# Edits to a minibinder against a Ureaplasma HPr protein

The target is an HPr family phosphocarrier protein from Ureaplasma.

Target sequence: MVRRKYIIKAKVEDFIKCISSLVNQTCDFSSSIKVHANNMKADGKSIINIMALGIVENTAVEFVANGDDEHEAIQRIHEILERYEVI

Starting binder, 92 residues: DDEEAEEFKILLEILQNPDELDVSEVIKAIQLFIRLFRAAAAAAGDDDDDDDDEDVNSEIERALRRRLSGAEFKEFKRKLKKLDKKLRKLLQ

Backbone model:
């Protein structure tokens, strides 16, 4: 099980595209992905689940990967967050 | 609240044909859903102070079951699932 925490630095409209890329890429990993924010947890492989967290600018978010490819999954999530400049 | 009831009606109309929605309509439907979900969750779940993070799916089900019959709820879940898949494809 691997987890990493971030503070989101982007507005909601910019974050939607990031979420879509995250979900599309995380669906290719065998690991389970959970996203924690605002005292809720969401399936990291569902766009609507993640959007329901209500993430806004300066929200603390934690990604949790658990499975055989957990390290690869968490690294890919980090790269996507950097690419969209949301962290 | 009459505004919330009207927004919920609009969401149901949008979801009748989710495969025919464009990107803008899908995003609008999801944003509307999130507004309704947060309003319903605030009314129902503000007394729940559990230490564990609450599963979003459990919260969505609880909020929607107060507004929908069992049959309506199952159909709504199916349409949301299609919408989620459609959004993934549109935003690739």
């Amino acid at each position: 099980m691997v987890r990493r925490k971030y503070i989101i630095k982007a507005k909601v409209e910019d974050f939607i595209k990031c979420i879509s890329s995250l979900v599309n890429q995380t669906c290719d990993f065998s690991s389970s992905i959970k996203v924690h924010a605002n005292n809720m947890k969401a399936d990291g492989k569902s766009i609507i689940n993640i959007m329901a967290l209500g993430i806004v600018e300066n929200t603390a978010v934690e990604f949790v990967a658990n499975g055989d490819d957990e390290h690869e999954a968490i690294q890919r999530i980090h790269e996507i967050l950097e690419r969209y400049e949301v962290i | 609240d009459d505004e919330e009831a009207e927004e919920f009606k609009i969401l149901l109309e949008i979801l009748q044909n989710p495969d025919e929605l464009d990107v803008s309509e899908v995003i609008k439907a999801i944003q509307l859903f999130i507004r309704l979900f947060r309003a319903a969750a605030a009314a129902a779940g503000d007394d729940d102070d559990d230490d564990d993070d609450e599963d979003v799916n459990s919260e969505i089900e609880r909020a929607l079951r107060r507004r929908l019959s069992g049959a309506e709820f199952k159909e709504f879940k199916r349409k949301l699932k299609k919408l989620d898949k459609k959004l993934r494809k549109l935003l690739q």

All structures and effects on binding described here are computational predictions, not laboratory measurements.

## Round 1: Asp53→His, Leu80→Ile, Leu91→Gln

Applied to the starting binder, the first parent, these edits are predicted to disfavor binding. Originally, loop residue Asp53 hydrogen-bonds to target His36 and lies against target residues 39–41. In binder helix 4, Leu80 grazes target Ile48 and Leu91 meets target Ser20. The variant has no reliable placement, and no single edit can be blamed.

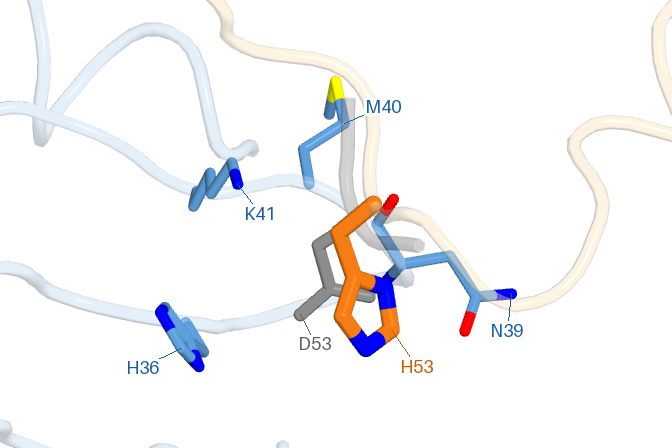
Asp53→His near target His36, Asn39, Met40 and Lys41, with the old side chain gray, the new one orange and target residues blue. Each close-up shows one of several predicted models, with close polar atoms joined by dashes; the text counts only contacts that most of the models share.

## Round 2: Asp53→His, Asp84→Glu, Leu87→Lys

This combination is expected to impair binding, and its position on the target is uncertain. In the parent, Asp84 hydrogen-bonds to target Ser46 and the backbone of Ile47 and Ile48, while Leu87 rests on target Ile47. Putting a charge at that nonpolar contact may be costly, as may losing Asp53.

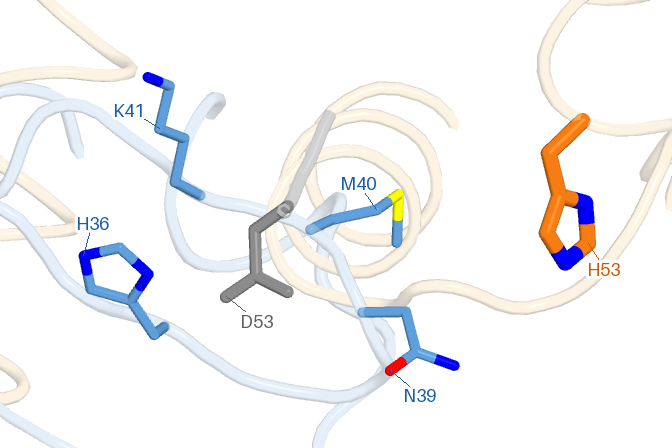
Asp53→His, overlaid on the parent's pose, near target His36, Asn39, Met40 and Lys41.

## Round 3: Asp84→Tyr, Leu91→Gln

The prediction for this pair is a setback, with no dependable binding mode. A bulky tyrosine is unlikely to reproduce the hydrogen bonds of the Asp84 carboxylate, although the polar replacement of Leu91 could also contribute.

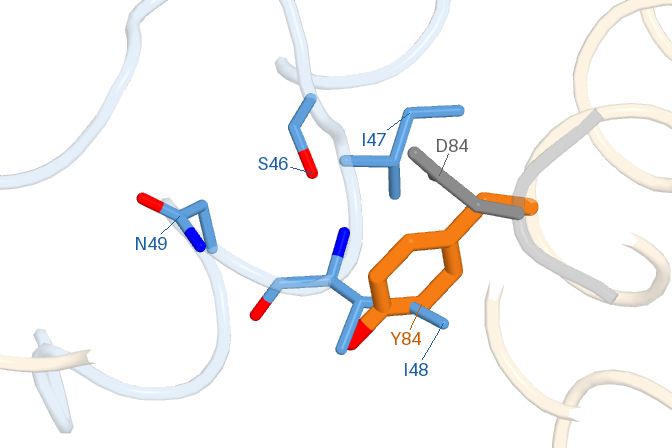
Asp84→Tyr, overlaid on the parent's pose, near target Ser46, Ile47, Ile48 and Asn49.

## Round 4: Leu83→Val, Leu91→Lys

This variant is predicted to bind less strongly, and it cannot be placed with confidence. Valine may fall short of target Ile48, which Leu83 reaches, and lysine brings charge to the contact with target Ser20. The parent is unchanged.

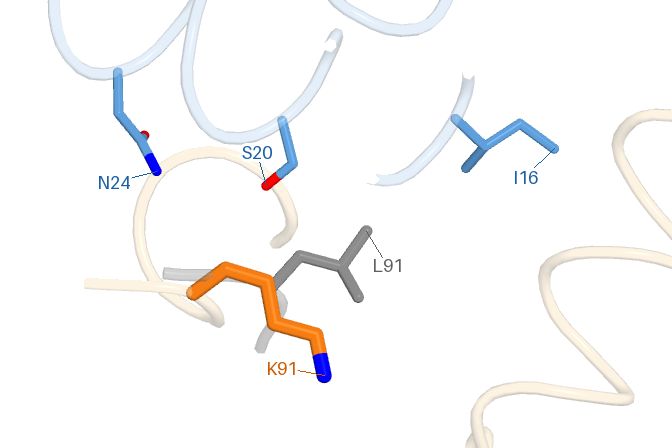
Leu91→Lys near target Ile16, Ser20 and Asn24.

## Round 5: Glu54→Asn

With Glu54→Asn, the complex is expected to be about as stable as before. Glu54 pairs its backbone with those of target Asn39 and Lys41. Asparagine keeps the Lys41 pairing and still bonds to the Asn39 backbone, suggesting that the side chain matters little. Binder Asp53 loses its hold on target His36, Asn39 and Met40, while binder Ile34 gains target Ala52. The edit is not kept.

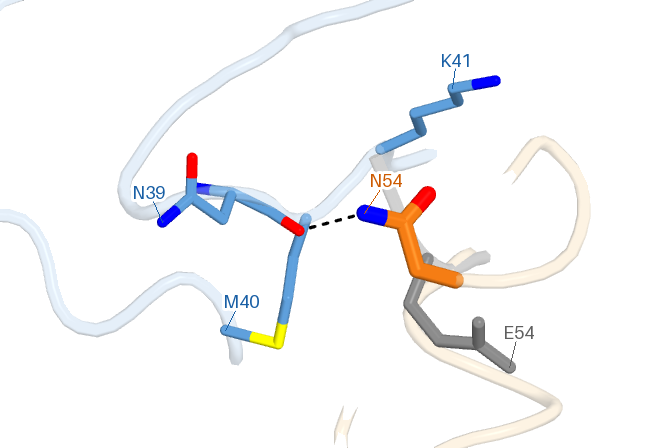
Glu54→Asn near target Asn39, Met40 and Lys41.

## Round 6: Ala63→Thr

Ala63→Thr is a predicted upgrade to binding and enters the parent. Neither residue at this helix 3 position holds a steady contact with the target. Elsewhere in the binder, Ile34 gains packing on target Ala52 and Arg38 bonds to that residue's backbone, while Val56 leaves target Leu53. The benefit may come indirectly, from a shift in how helix 2 sits.

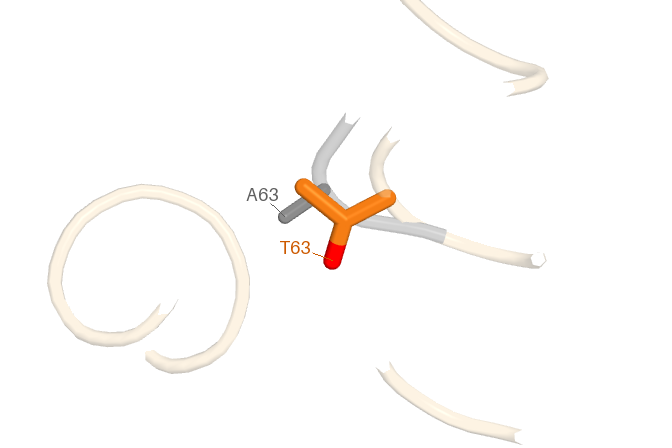
Ala63→Thr, with no target residue close enough to be drawn.

## Round 7: Ile34→Val, Arg67→Asn

Applied to the parent, this pair is predicted to favor binding, and both edits are carried forward. In helix 2, Val34 covers target Met51 and Ala52 as isoleucine does, so a smaller hydrophobic group appears sufficient. Position 67 in helix 3 has no lasting target contact before or after. The contacts do not explain the gain.

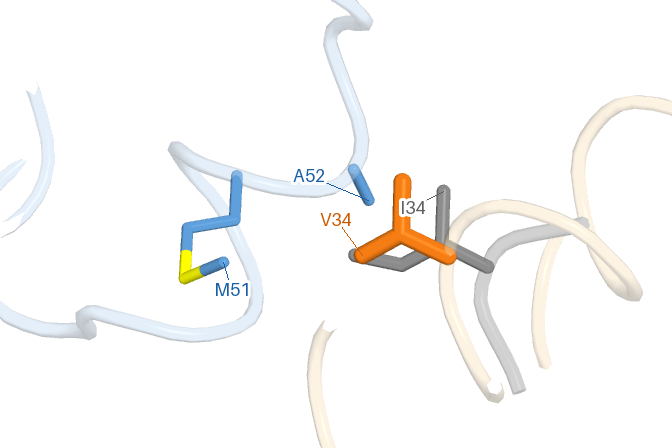
Ile34→Val near target Met51 and Ala52.

## Round 8: Asp47→Leu

Asp47→Leu makes little difference to predicted binding and is set aside. The loop aspartate makes no steady contact, and leucine only brushes target Met40, presumably burying too little surface to matter.

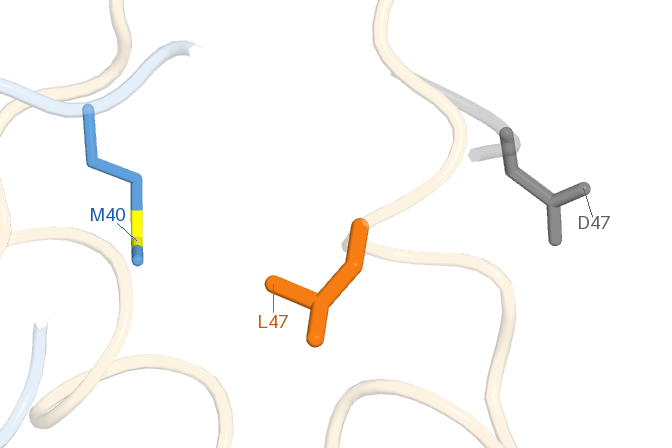
Asp47→Leu near target Met40, with the parent overlaid on the variant's pose.

## Round 9: Ile27→Val, Ile30→Leu, Ile60→Arg

For these edits the prediction is a large setback, with no well-defined complex. In the parent's helix 2, Ile27 contacts target Ile16, and Ile30 contacts target Ile48 and Met51. Ile60, in helix 3, makes no steady target contact. Shortening residue 27 may weaken packing, or Arg60 may disturb the binder's fold, but the effects cannot be separated.

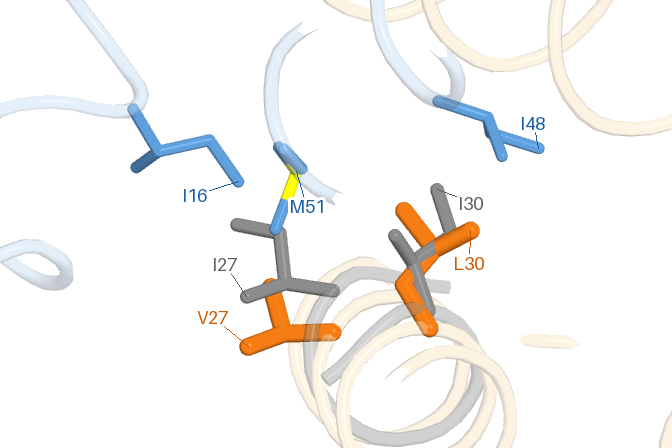
Ile30→Leu and Ile27→Val, overlaid on the parent's pose, near target Ile16, Ile48 and Met51.

## Round 10: Asp84→Tyr

The Asp84→Tyr variant is predicted to bind far less strongly, and this edit alone removes any reliable placement. The parent's Asp84 bonds to target Ser46 and the Ile47 backbone, where a helix begins. Exposed backbone NH groups at a helix start suit a carboxylate, which a large neutral ring is unlikely to replace.

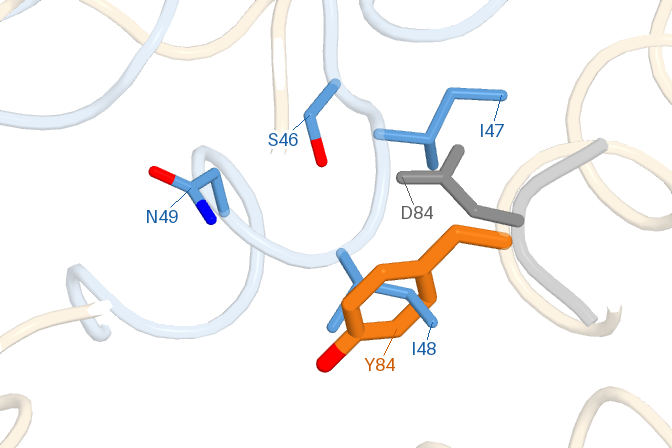
Asp84→Tyr, overlaid on the parent's pose, near target Ser46, Ile47, Ile48 and Asn49.

## Round 11: Ile27→Ala, Asp84→Gln

If the binder acquires both edits, the complex is expected to be much less stable, and its geometry is unresolved. Glutamine can hydrogen-bond but lacks the charge suited to the target's helix start, while alanine removes most of the side chain that meets target Ile16. Either loss could be responsible.

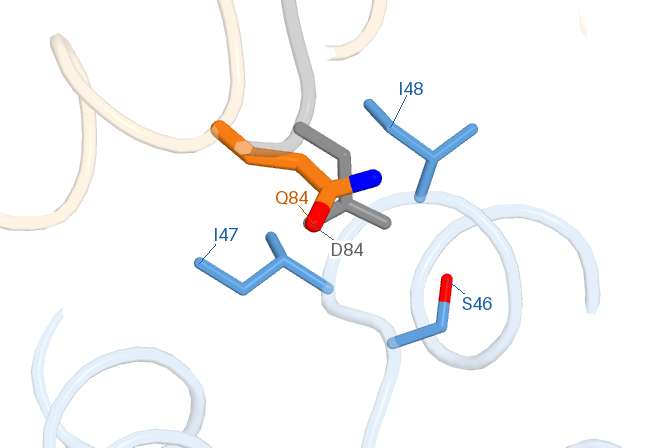
Asp84→Gln near target Ser46, Ile47 and Ile48.

## Round 12: Glu59→Ala

Glu59→Ala is a predicted downgrade to binding and is dropped. Neither side chain at this helix 3 position steadily touches the target. Binder Phe37 gains packing on target Met40, and the backbone of binder Leu91 bonds to target Ser20, so the contacts leave the decline unexplained.

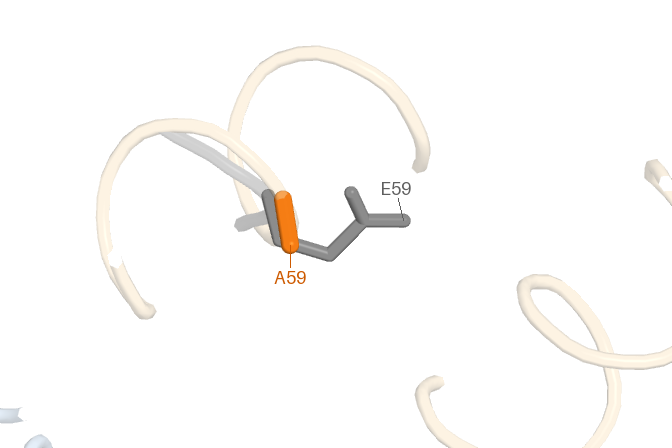
Glu59→Ala, with no target residue close enough to be drawn.

## Round 13: Val56→Leu, Arg88→Tyr

Applied to the parent, this pair is predicted to disfavor binding strongly, leaving no trustworthy pose. Val56, in helix 3, nestles among target Met40, Lys41, Ala42 and Asn49 and pairs with the Lys41 backbone. Arg88, in helix 4, lies against target Val23 and Ile47. Leucine may crowd the first site, and a rigid ring may fit the second poorly.

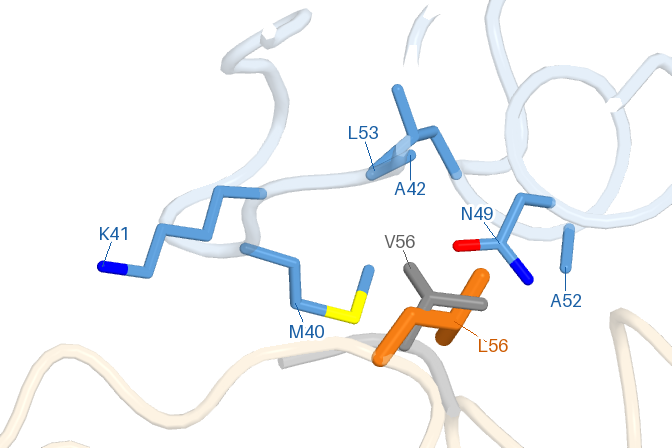
Val56→Leu near target Met40, Lys41, Ala42, Asn49, Ala52 and Leu53.

## Round 14: Glu54→Gly, Asn57→Glu

These edits leave modelled binding about the same and are not kept. Gly54 retains the backbone bond to target Lys41 but loses the one to Asn39, and binder Asp53 again releases target His36, Asn39 and Met40. In helix 3, Glu57 preserves the hydrogen bond to target Asn49. Both positions appear tolerant.

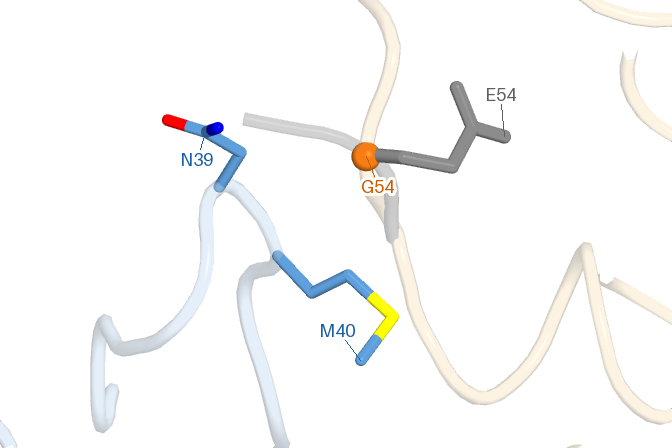
Glu54→Gly near target Asn39 and Met40.

## Round 15: Leu21→Met, Ile30→Leu, Asp84→Glu

The prediction for this trio is an improvement, and all three join the parent. Glu84 keeps the bonds to target Ser46 and the Ile47 backbone and adds one to the Ile48 backbone, perhaps through its longer reach. Leu30 maintains packing on target Ile48 and Met51, and loop residue 21 still has no steady contact. Credit cannot be divided, but Glu84 and Leu30 now look less likely to explain rounds 2 and 9.

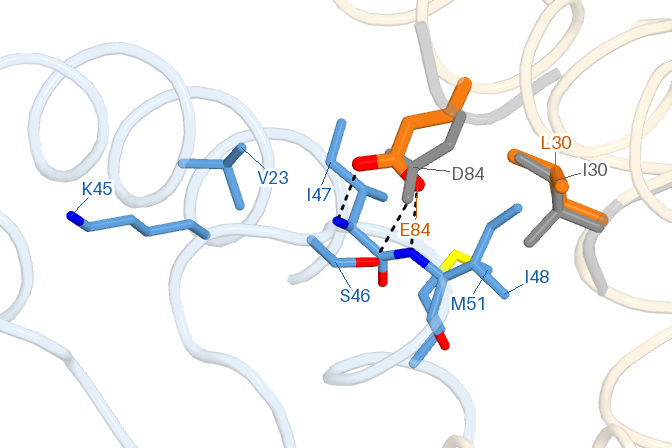
Asp84→Glu and Ile30→Leu near target Ser46, Ile47, Ile48 and Met51.

## Round 16: Glu84→Val

The Glu84→Val variant is expected to bind far more weakly, and no convincing complex emerges. Valine's side chain cannot accept hydrogen bonds from target Ser46 or the backbone of Ile47 and Ile48. Taken with the tyrosine result, this suggests that the site needs an acid despite the neighboring isoleucines.

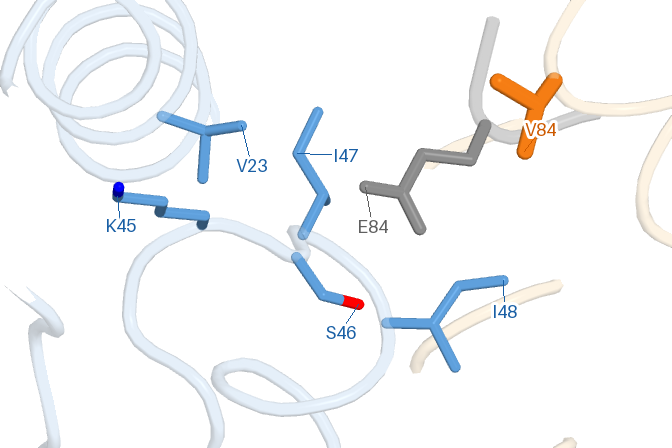
Glu84→Val, overlaid on the parent's pose, near target Ser46, Ile47 and Ile48.

## Round 17: Val56→Met, Glu84→Asp

With these two edits, the complex is expected to be much less stable. Met56 reaches target Ala52 and Leu53 and keeps the Lys41 backbone bond, but loses packing on Lys41. Binder Asp55 also leaves Lys41, and binder Arg38 loses its bond to target Ala52. Asp84 retains the hydrogen bonds but packs less. Since earlier parents carry Asp84, the longer methionine is the likelier cause, though it is not tested alone.

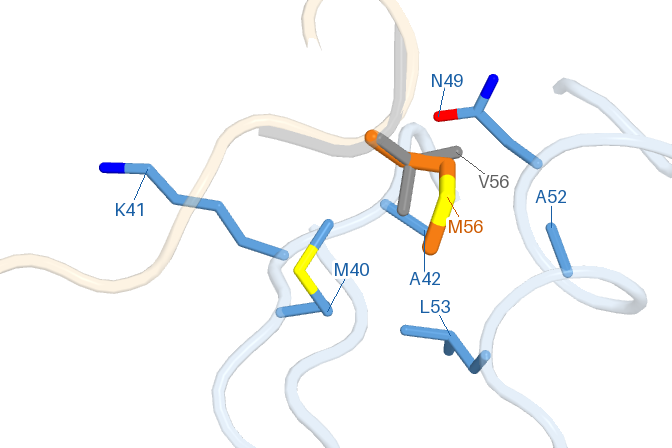
Val56→Met near target Met40, Lys41, Ala42, Asn49, Ala52 and Leu53.

## Round 18: Glu54→Arg, Asn57→Gln

This pair is a predicted upgrade to binding, and both edits are kept. Arg54 preserves the backbone pairing with target Asn39 and Lys41, and Gln57 still bonds to target Asn49. These unchanged partners do not explain the gain, though arginine might ease repulsion within the binder's very acidic loop.

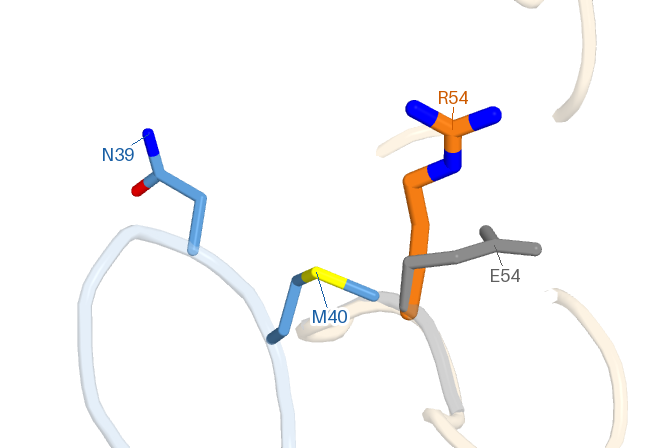
Glu54→Arg near target Asn39 and Met40.

## The resulting design

The round 18 variant is the best overall, with a confidently modelled interface and far better predicted binding than the start. It carries Leu21→Met, Ile30→Leu, Ile34→Val, Glu54→Arg, Asn57→Gln, Ala63→Thr, Arg67→Asn and Asp84→Glu.

Final binder: DDEEAEEFKILLEILQNPDEMDVSEVIKALQLFVRLFRAAAAAAGDDDDDDDDRDVQSEIERTLRRNLSGAEFKEFKRKLKKLEKKLRKLLQ

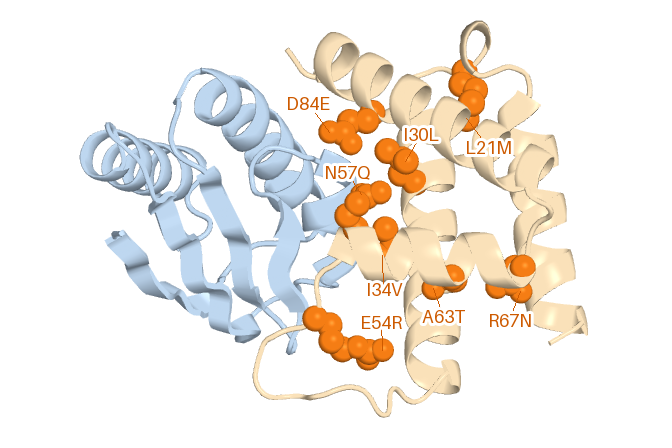
The final complex, with the target pale blue, the binder pale orange and side chains that differ from the start as orange spheres.

## What the target wants from a binder

The predictions most clearly favor a carboxylate at binder position 84, facing target Ser46 and the backbone of Ile47 and Ile48. The best design uses glutamate, and aspartate also serves. Tyrosine and valine are each strongly disfavored, and glutamine fares badly in a paired edit.

Around this anchor, the favored designs cover target Ile16, Ile47, Ile48, Met51 and Ala52 with hydrophobic side chains at binder positions 27, 30, 33, 34, 37, 80 and 87. Binder Arg38 bonds to the target backbone at Ala52, while Arg88 and Leu91 meet the target helix bearing Ser20 and Asn24. Variants that shorten Ile27 or Leu83, or replace Asp53, Leu87, Arg88 or Leu91, all have weaker predicted binding, although each includes other edits.

Along the target strand at Lys41, the predictions favor backbone pairing through binder residues 54 and 56. Position 54 accepts varied side chains, and position 57 accepts several polar partners for target Asn49. Position 56 appears to need compact valine, so leucine and methionine are best avoided. Residues without steady target contacts also deserve care, since the predictions favor threonine over alanine at 63 and glutamate over alanine at 59.